# Side-chain swaps in a nanobody against a FlgD Ig-like domain-containing protein

The target, a bacterial FlgD Ig-like domain-containing protein: MKRYAWAVLGLGLRAAGAAVSGAWGQTPPPVVELKQNYPNPFNPATTIPFALSGELFANGHRPRVTLKIYNVLAQLVVVPILQGTGEPLDNLELTCSSPSGCAYSAYWDGNVPRTGEQAASGVYLYQLTVDGRRYTKKMIVMK

The starting nanobody, numbered sequentially along its chain: DVQLVESGGGLVQPGGSLRLSCAASESISSDDIMAWYRQGPGEQRELVAVIFSDGFTLYADSVKGRFTISRDNAKNMVYLLMSNLRPEDTAVYYCNRGLDGPWGQGTQVTVSS

Folding the sequences together gives this model.
């Protein structure tokens, strides 16, 4: 079992739920956060971190997650794996036991399965889909 | 889910210009990407242009220097300004908030004398 609950700051803030009023428009934390890959630029491999807030798992819900990498022509290049499990992020159900949420990482070794070759230098796009909502960032392969 | 409605297509002569519009039913300010695609007669759908939330843009080689994508998050609008149009630009043009479906009805652009 791989745990990415390192987002817990260890401050013990949860129970205090201070009487922070929403009257002045507090911005809630993002429900899904797709983060910048690292390294970026990369050669040959990169890690793509993302985080899901605990509310996505409310009432026993297990969000379905897809991560796809595309070239600049919007052609699918690869579906990377979830780090730790090795499972492709292709409509994969994720679980999280932390009330604040969990952090995850996808891994791409830079190989393009369709061609059997390493990805060429250039801009690539990665799109995270969580329960139908899409989040996209760009990354750079530099050989 | 967000509804995207394309408009602004029409018949235009070679060398002419058109501006396509994409109206979103909900806010697009949180979307990292908005894109235009097109599908010509008997052809596969192809990416035309992408705009990121930070203003970075990508274009297909066939339209670079002629087309400009833009977005107005306050109005929930995405635009494609097409200049120096050619017969091969004839297609149904689609707006999308990602790199895959679902797809709307699109707007027809016909470049013909």
């Amino acid at each position: 079992m791989k745990r990415y609950a390192w987002a817990v700051l260890g401050l013990g803030l949860r129970a205090a739920g201070a009487a922070v009023s929403g009257a002045w428009g507090q911005t809630p934390p993002p429900v899904v956060e797709l983060k910048q890959n690292y390294p970026n630029p990369f050669n040959p491999a990169t890690t793509i971190p993302f985080a899901l807030s605990g509310e996505l798992f409310a009432n026993g819900h297990r969000p379905r997650v897809t991560l796809k990498i595309y070239n600049v022509l919007a052609q699918l290049v690869v579906v990377p794996i979830l780090q730790g499990t090795g499972e492709p992020l292709d409509n994969l159900e994720l679980t999280c036991s932390s009330p604040s949420g969990c952090a995850y990482s996808a891994y791409w070794d830079g190989n393009v399965p369709r061609t059997g070759e390493q990805a060429a230098s250039g801009v690539y796009l990665y799109q995270l889909t969580v329960d139908g909502r899409r989040y996209t960032k760009k990354m750079i392969v530099m050989k | 889910d967000v509804q995207l409605v394309e408009s602004g297509g029409g018949l235009v002569q070679p060398g002419g210009s058109l501006r396509l519009s994409c109206a979103a039913s909900e806010s697009i300010s949180s979307d990292d990407i908005m894109a235009w695609y097109r599908q010509g007669p008997g052809e596969q759908r192809e990416l035309v242009a992408v705009i990121f939330s930070d203003g970075f843009t990508l274009y297909a080689d066939s339209v670079k220097g002629r087309f400009t994508i833009s977005r107005d998050n306050a109005k929930n609008m995405v635009y494609l300004l097409m200049s120096n149009l050619r017969p091969e630009d004839t297609a149904v043009y689609y707006c999308n908030r990602g790199l895959d479906g679902p797809w709307g009805q699109g707007t027809q652009v016909t470049v013909s004398s």

All structures and binding effects here were computed rather than measured, so read them as predictions.

## 1. L58->F and G101->N

Of the starting design and this double mutant, the better predicted binder was the starting design, by far. The binder's L58, in CDR2, had rested against target V72 and L125, while the backbone of its CDR3 residue G101 hydrogen-bonded to target R134. The mutant could not be placed reliably on the target. Either larger side chain might have crowded its site, but their effects could not be separated.

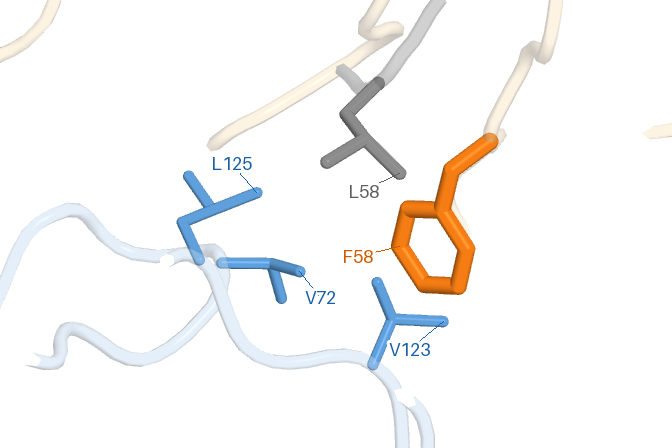
The binder's L58->F swap near target V72, V123 and L125, with the old side chain gray, the new one orange and target residues blue. Only one of the repeated predictions is pictured each time, with dashes for its possible hydrogen bonds; the text goes by what most predictions agree on, which may be fewer bonds.

## 2. E26->R

The predicted effect of E26->R was much weaker binding. E26, in the binder's CDR1, had made no consistent contact with the target, yet the mutant yielded no dependable complex. Reversing a negative charge may have hindered approach to a site carrying arginine and lysines, but the contacts did not explain the loss.

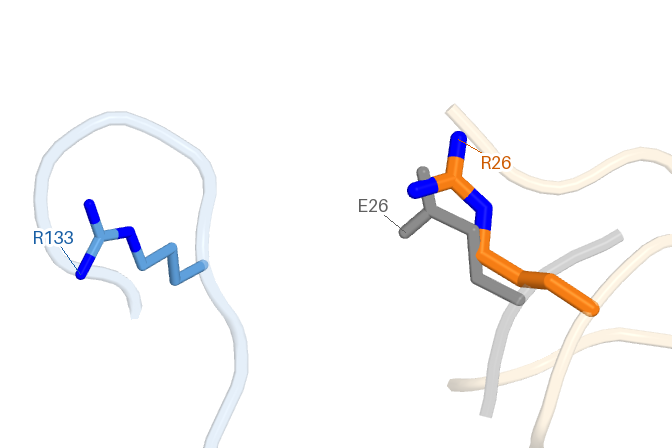
The binder's E26->R swap, shown with target R133.

## 3. L99->M

With L99->M, predicted affinity went up. The binder's L99, in CDR3, had nestled against target Y70, L125 and Q127, with a backbone hydrogen bond to Q127. Methionine kept all of this and also reached A74 in a target loop. Its longer, flexible hydrophobic chain plausibly fitted the patch better, although binder F52 lost touch with target K137, and binder L58 with target L125. This mutant became the working design.

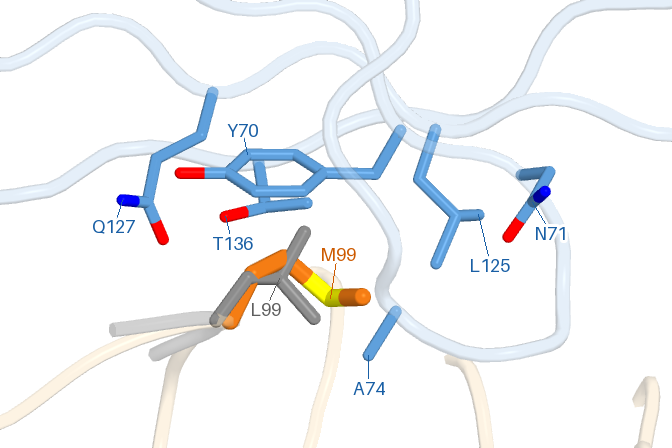
The binder's L99->M swap among target Y70, A74, L125 and Q127.

## 4. L58->I and G98->V

Between the working design and this mutant, the prediction strongly favored the working design. Binder L58 had leaned on target V72, while G98 in CDR3 only grazed target Q127, R134 and T136. No convincing bound arrangement emerged after the swaps. Both new side chains branch close to the backbone and could have been hard to accommodate, but neither could be blamed alone.

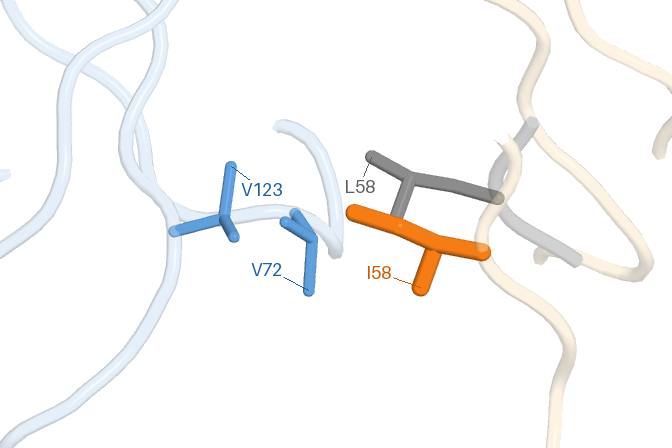
The binder's L58->I swap beside target V72 and V123.

## 5. G101->A

G101->A was expected to weaken binding greatly. Binder G101 had hydrogen-bonded to target R134 through its backbone, and the alanine mutant had no reliable placement. Alanine adds just a methyl group, which suggested that this part of CDR3 either lacked room for a side chain or needed a backbone shape that glycine adopts most easily.

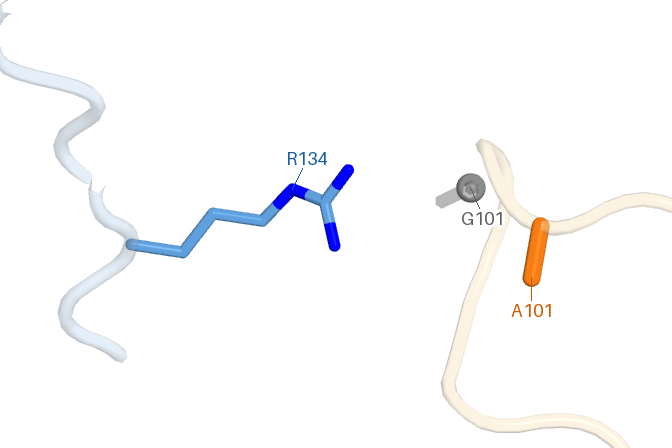
The binder's G101->A swap next to target R134.

## 6. G101->S

For G101->S, predicted affinity fell sharply. Serine offered a hydroxyl that could in principle bond to target R134, the partner of the glycine backbone, but no trustworthy complex resulted. Alongside alanine and the earlier paired asparagine swap, this pointed to a need for glycine itself at binder position 101.

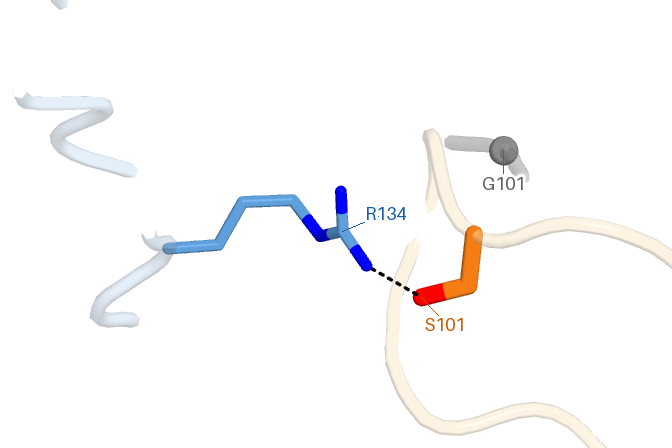
The binder's G101->S swap next to target R134.

## 7. F52->S

Of the working design and the F52->S mutant, the working design was predicted to bind better. The ring of F52, in the binder's CDR2, had lain against target L125 and K138, whereas serine reached only K138. Binder I33 gained contact with target K137, and binder M99 with target T136, but these apparently could not make up for uncovering the hydrophobic leucine.

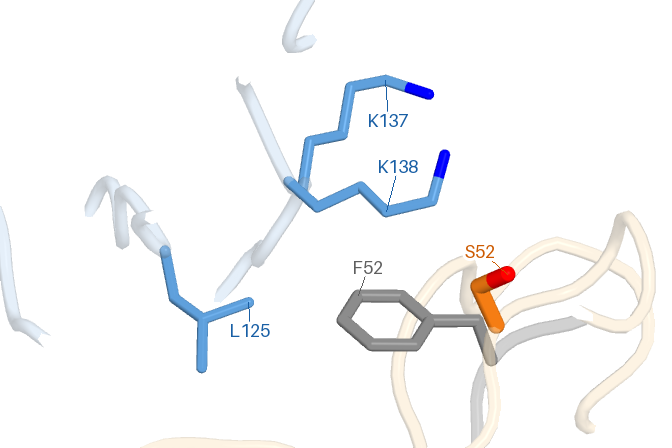
The binder's F52->S swap facing target L125, K137 and K138.

## 8. I33->L

The modeled effect of I33->L was stronger binding. At this CDR1 position, both isoleucine and leucine sat against target T136. The new contact appeared elsewhere, as a salt bridge between the binder's framework residue D1 and target R134. Moving the side-chain branch outward may have let the nanobody settle differently, though that link was indirect. L33 joined M99 in the working design.

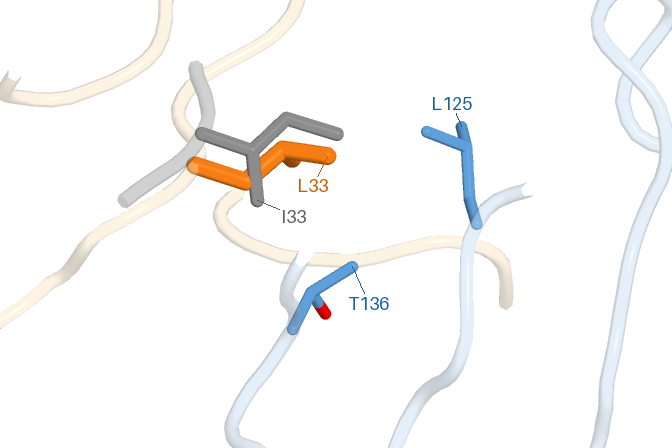
The binder's I33->L swap near target L125 and T136.

## 9. F52->L

F52->L sent predicted affinity steeply down. In the current working design, binder F52 touched target L125, K137 and K138, but with leucine the binding geometry became uncertain. Hydrophobic character alone seemed insufficient. A broad aromatic ring probably covered the target's leucine and the hydrocarbon stems of its lysines better than either smaller replacement.

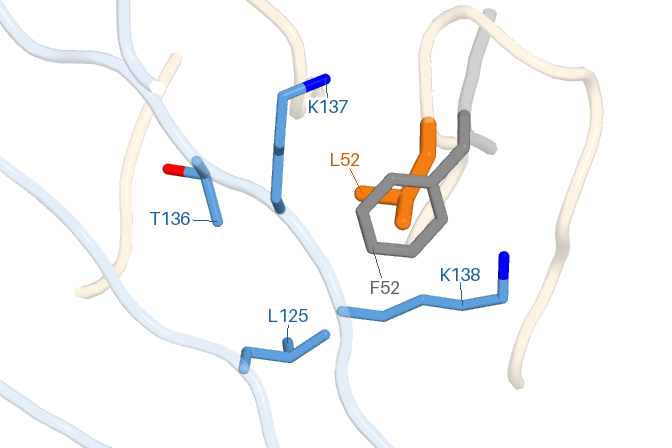
The binder's F52->L swap among target L125, T136, K137 and K138.

## 10. E26->D and F52->L

Set against this double mutant, the working design was the better predicted binder. Binder position 26 made no lasting target contact as either acid. Binder L52 kept target K138 but lost L125 and K137, and the salt bridge from binder D1 to target R134 disappeared. This again suggested that the ring mattered. The contacts did not reveal why the loss was milder than with F52->L alone.

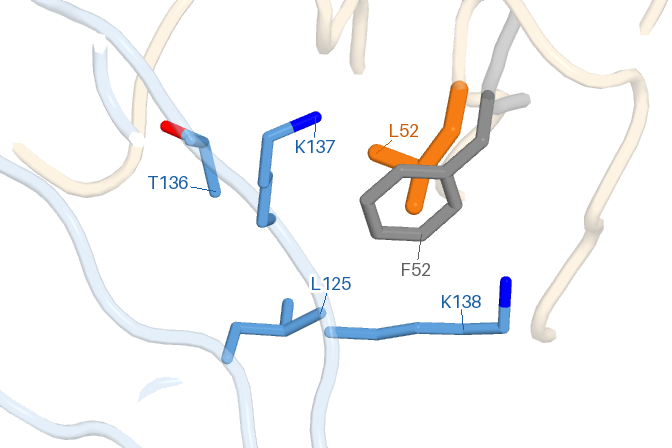
The double mutant's F52->L swap, shown with target L125, T136, K137 and K138.

## 11. D32->T

The expected result of D32->T was weaker binding. Binder D32, in CDR1, had originally hydrogen-bonded to the backbone of target T136, but in the working design it formed a salt bridge with target K137. Threonine held no stable contact. Its neutral hydroxyl was presumably a poor substitute for a carboxylate beside a positively charged lysine.

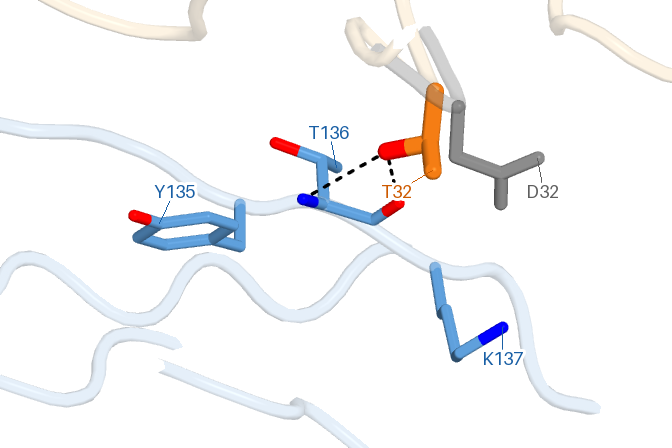
The binder's D32->T swap near target Y135, T136 and K137.

## 12. D32->E and M99->L

With D32->E and M99->L together, computed affinity dropped a long way. Binder D32 had paired with target K137, and binder M99 had covered target Y70, A74, L125 and Q127. The mutant gave no credible complex to compare. Glutamate's extra length may have misplaced the charge, and restoring leucine may have given up the earlier gain, but each swap's share remained unknown.

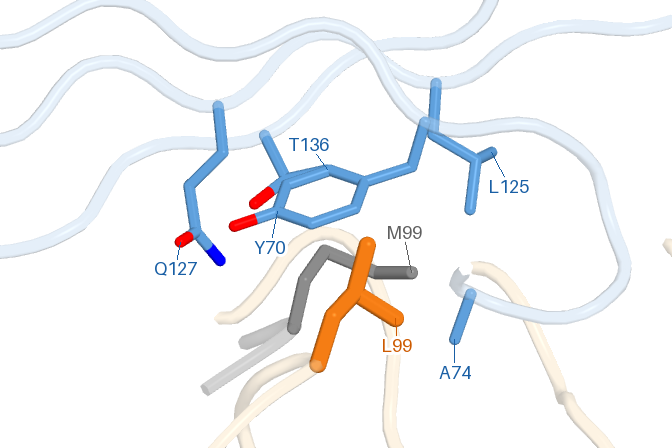
The binder's M99->L swap among target Y70, A74, L125, Q127 and T136.

## 13. L33->F and M99->I

Of the working design and this double mutant, the better predicted binder was the mutant. Binder F33 met target T136, as leucine had. Binder I99 retained methionine's contacts with target Y70, A74, L125 and Q127, including the backbone hydrogen bond to Q127. The unchanged partners left the gain unexplained, although a broader ring or a less flexible aliphatic chain might have fitted more snugly. Neither swap could be credited alone, and both entered the working design.

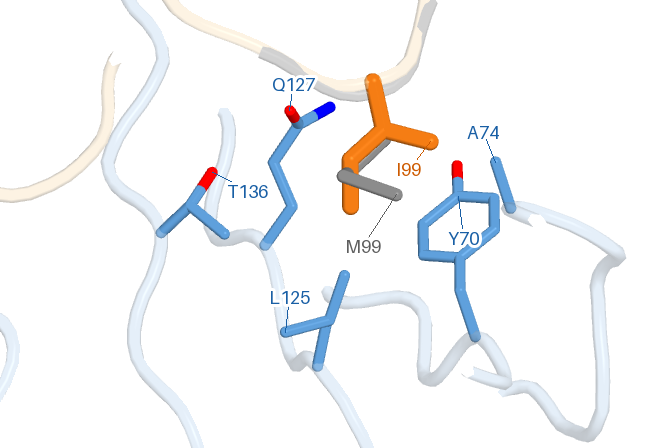
The binder's M99->I swap among target Y70, A74, L125, Q127 and T136.

## 14. F33->I

F33->I was predicted to make binding far weaker. Binder F33 had pressed against target T136, and the mutant found no well-defined position on the target. Isoleucine had made that same contact in earlier designs, with leucine or methionine at binder position 99. The preference at 33 may therefore have depended on the residue at 99, with the ring mattering more alongside isoleucine.

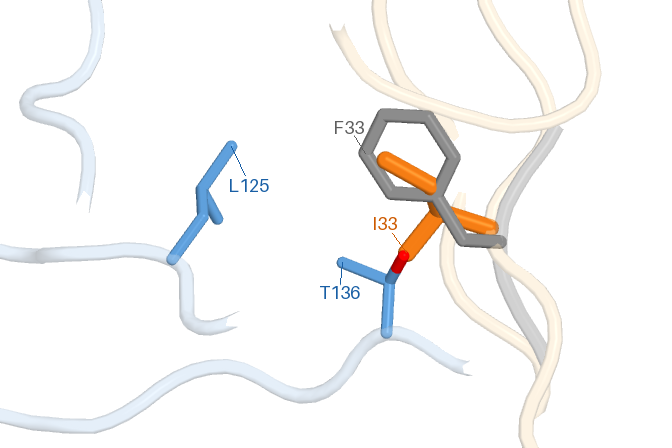
The binder's F33->I swap near target L125 and T136.

## 15. F56->Y

For F56->Y, predicted affinity stayed about level. Both rings at this CDR2 position lay against target K138, and tyrosine's hydroxyl gained no new partner. The shared aromatic surface probably did the same job in each case. The working design kept F56.

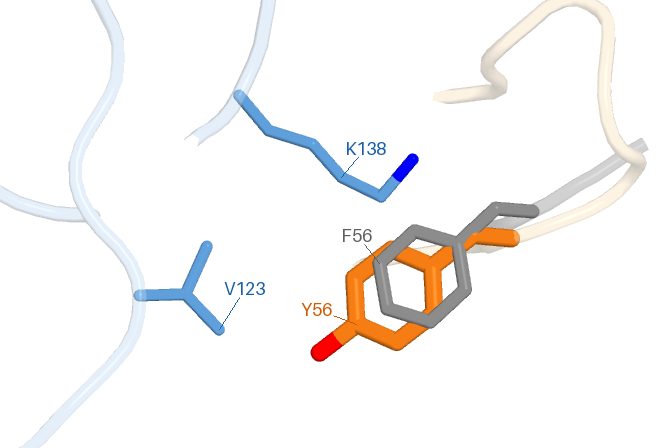
The binder's F56->Y swap beside target V123 and K138.

## The final design and what the target favors

The best design overall was mutant 13: DVQLVESGGGLVQPGGSLRLSCAASESISSDDFMAWYRQGPGEQRELVAVIFSDGFTLYADSVKGRFTISRDNAKNMVYLLMSNLRPEDTAVYYCNRGIDGPWGQGTQVTVSS

It differed from the start by I33->F and L99->I and was predicted to bind far better, with moderate confidence in the modeled interface.

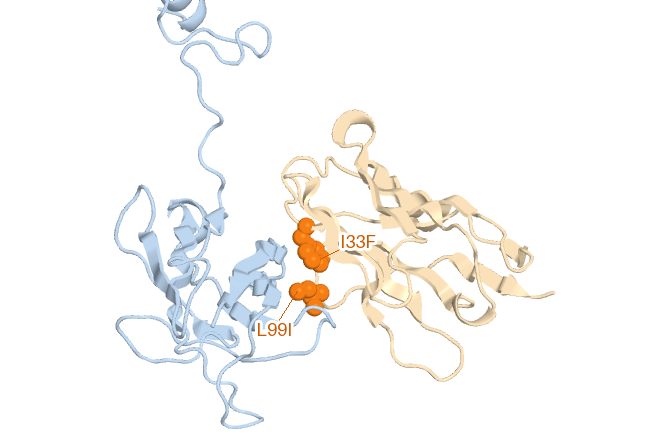
The whole final complex, with the target pale blue, the binder pale orange and the changed side chains, F33 and I99, as orange spheres.

The predictions favored a hydrophobic side chain at binder position 99 that spanned target Y70, L125 and Q127 in the strands and A74 in a loop. Isoleucine there, combined with binder F33 against target T136, did best. In CDR2, they favored phenylalanine at 52 over target L125, K137 and K138, and accepted either phenylalanine or tyrosine at 56.

Binder acids met the target's positive charges: D32 paired with K137, D54 with K138, and D1 and D100 with R134. Target R134 also hydrogen-bonded to binder N96 and the backbones of D100 and G101. Of these acids, only D32 was varied, so the case for the others rested on modeled contacts alone.

The predictions argued against adding a side chain at binder position 101, shrinking F52, neutralizing D32, putting arginine at 26 or pairing I33 with I99. Swaps at binder positions 58 and 98 fared poorly only in double mutants, which left their individual tolerance open.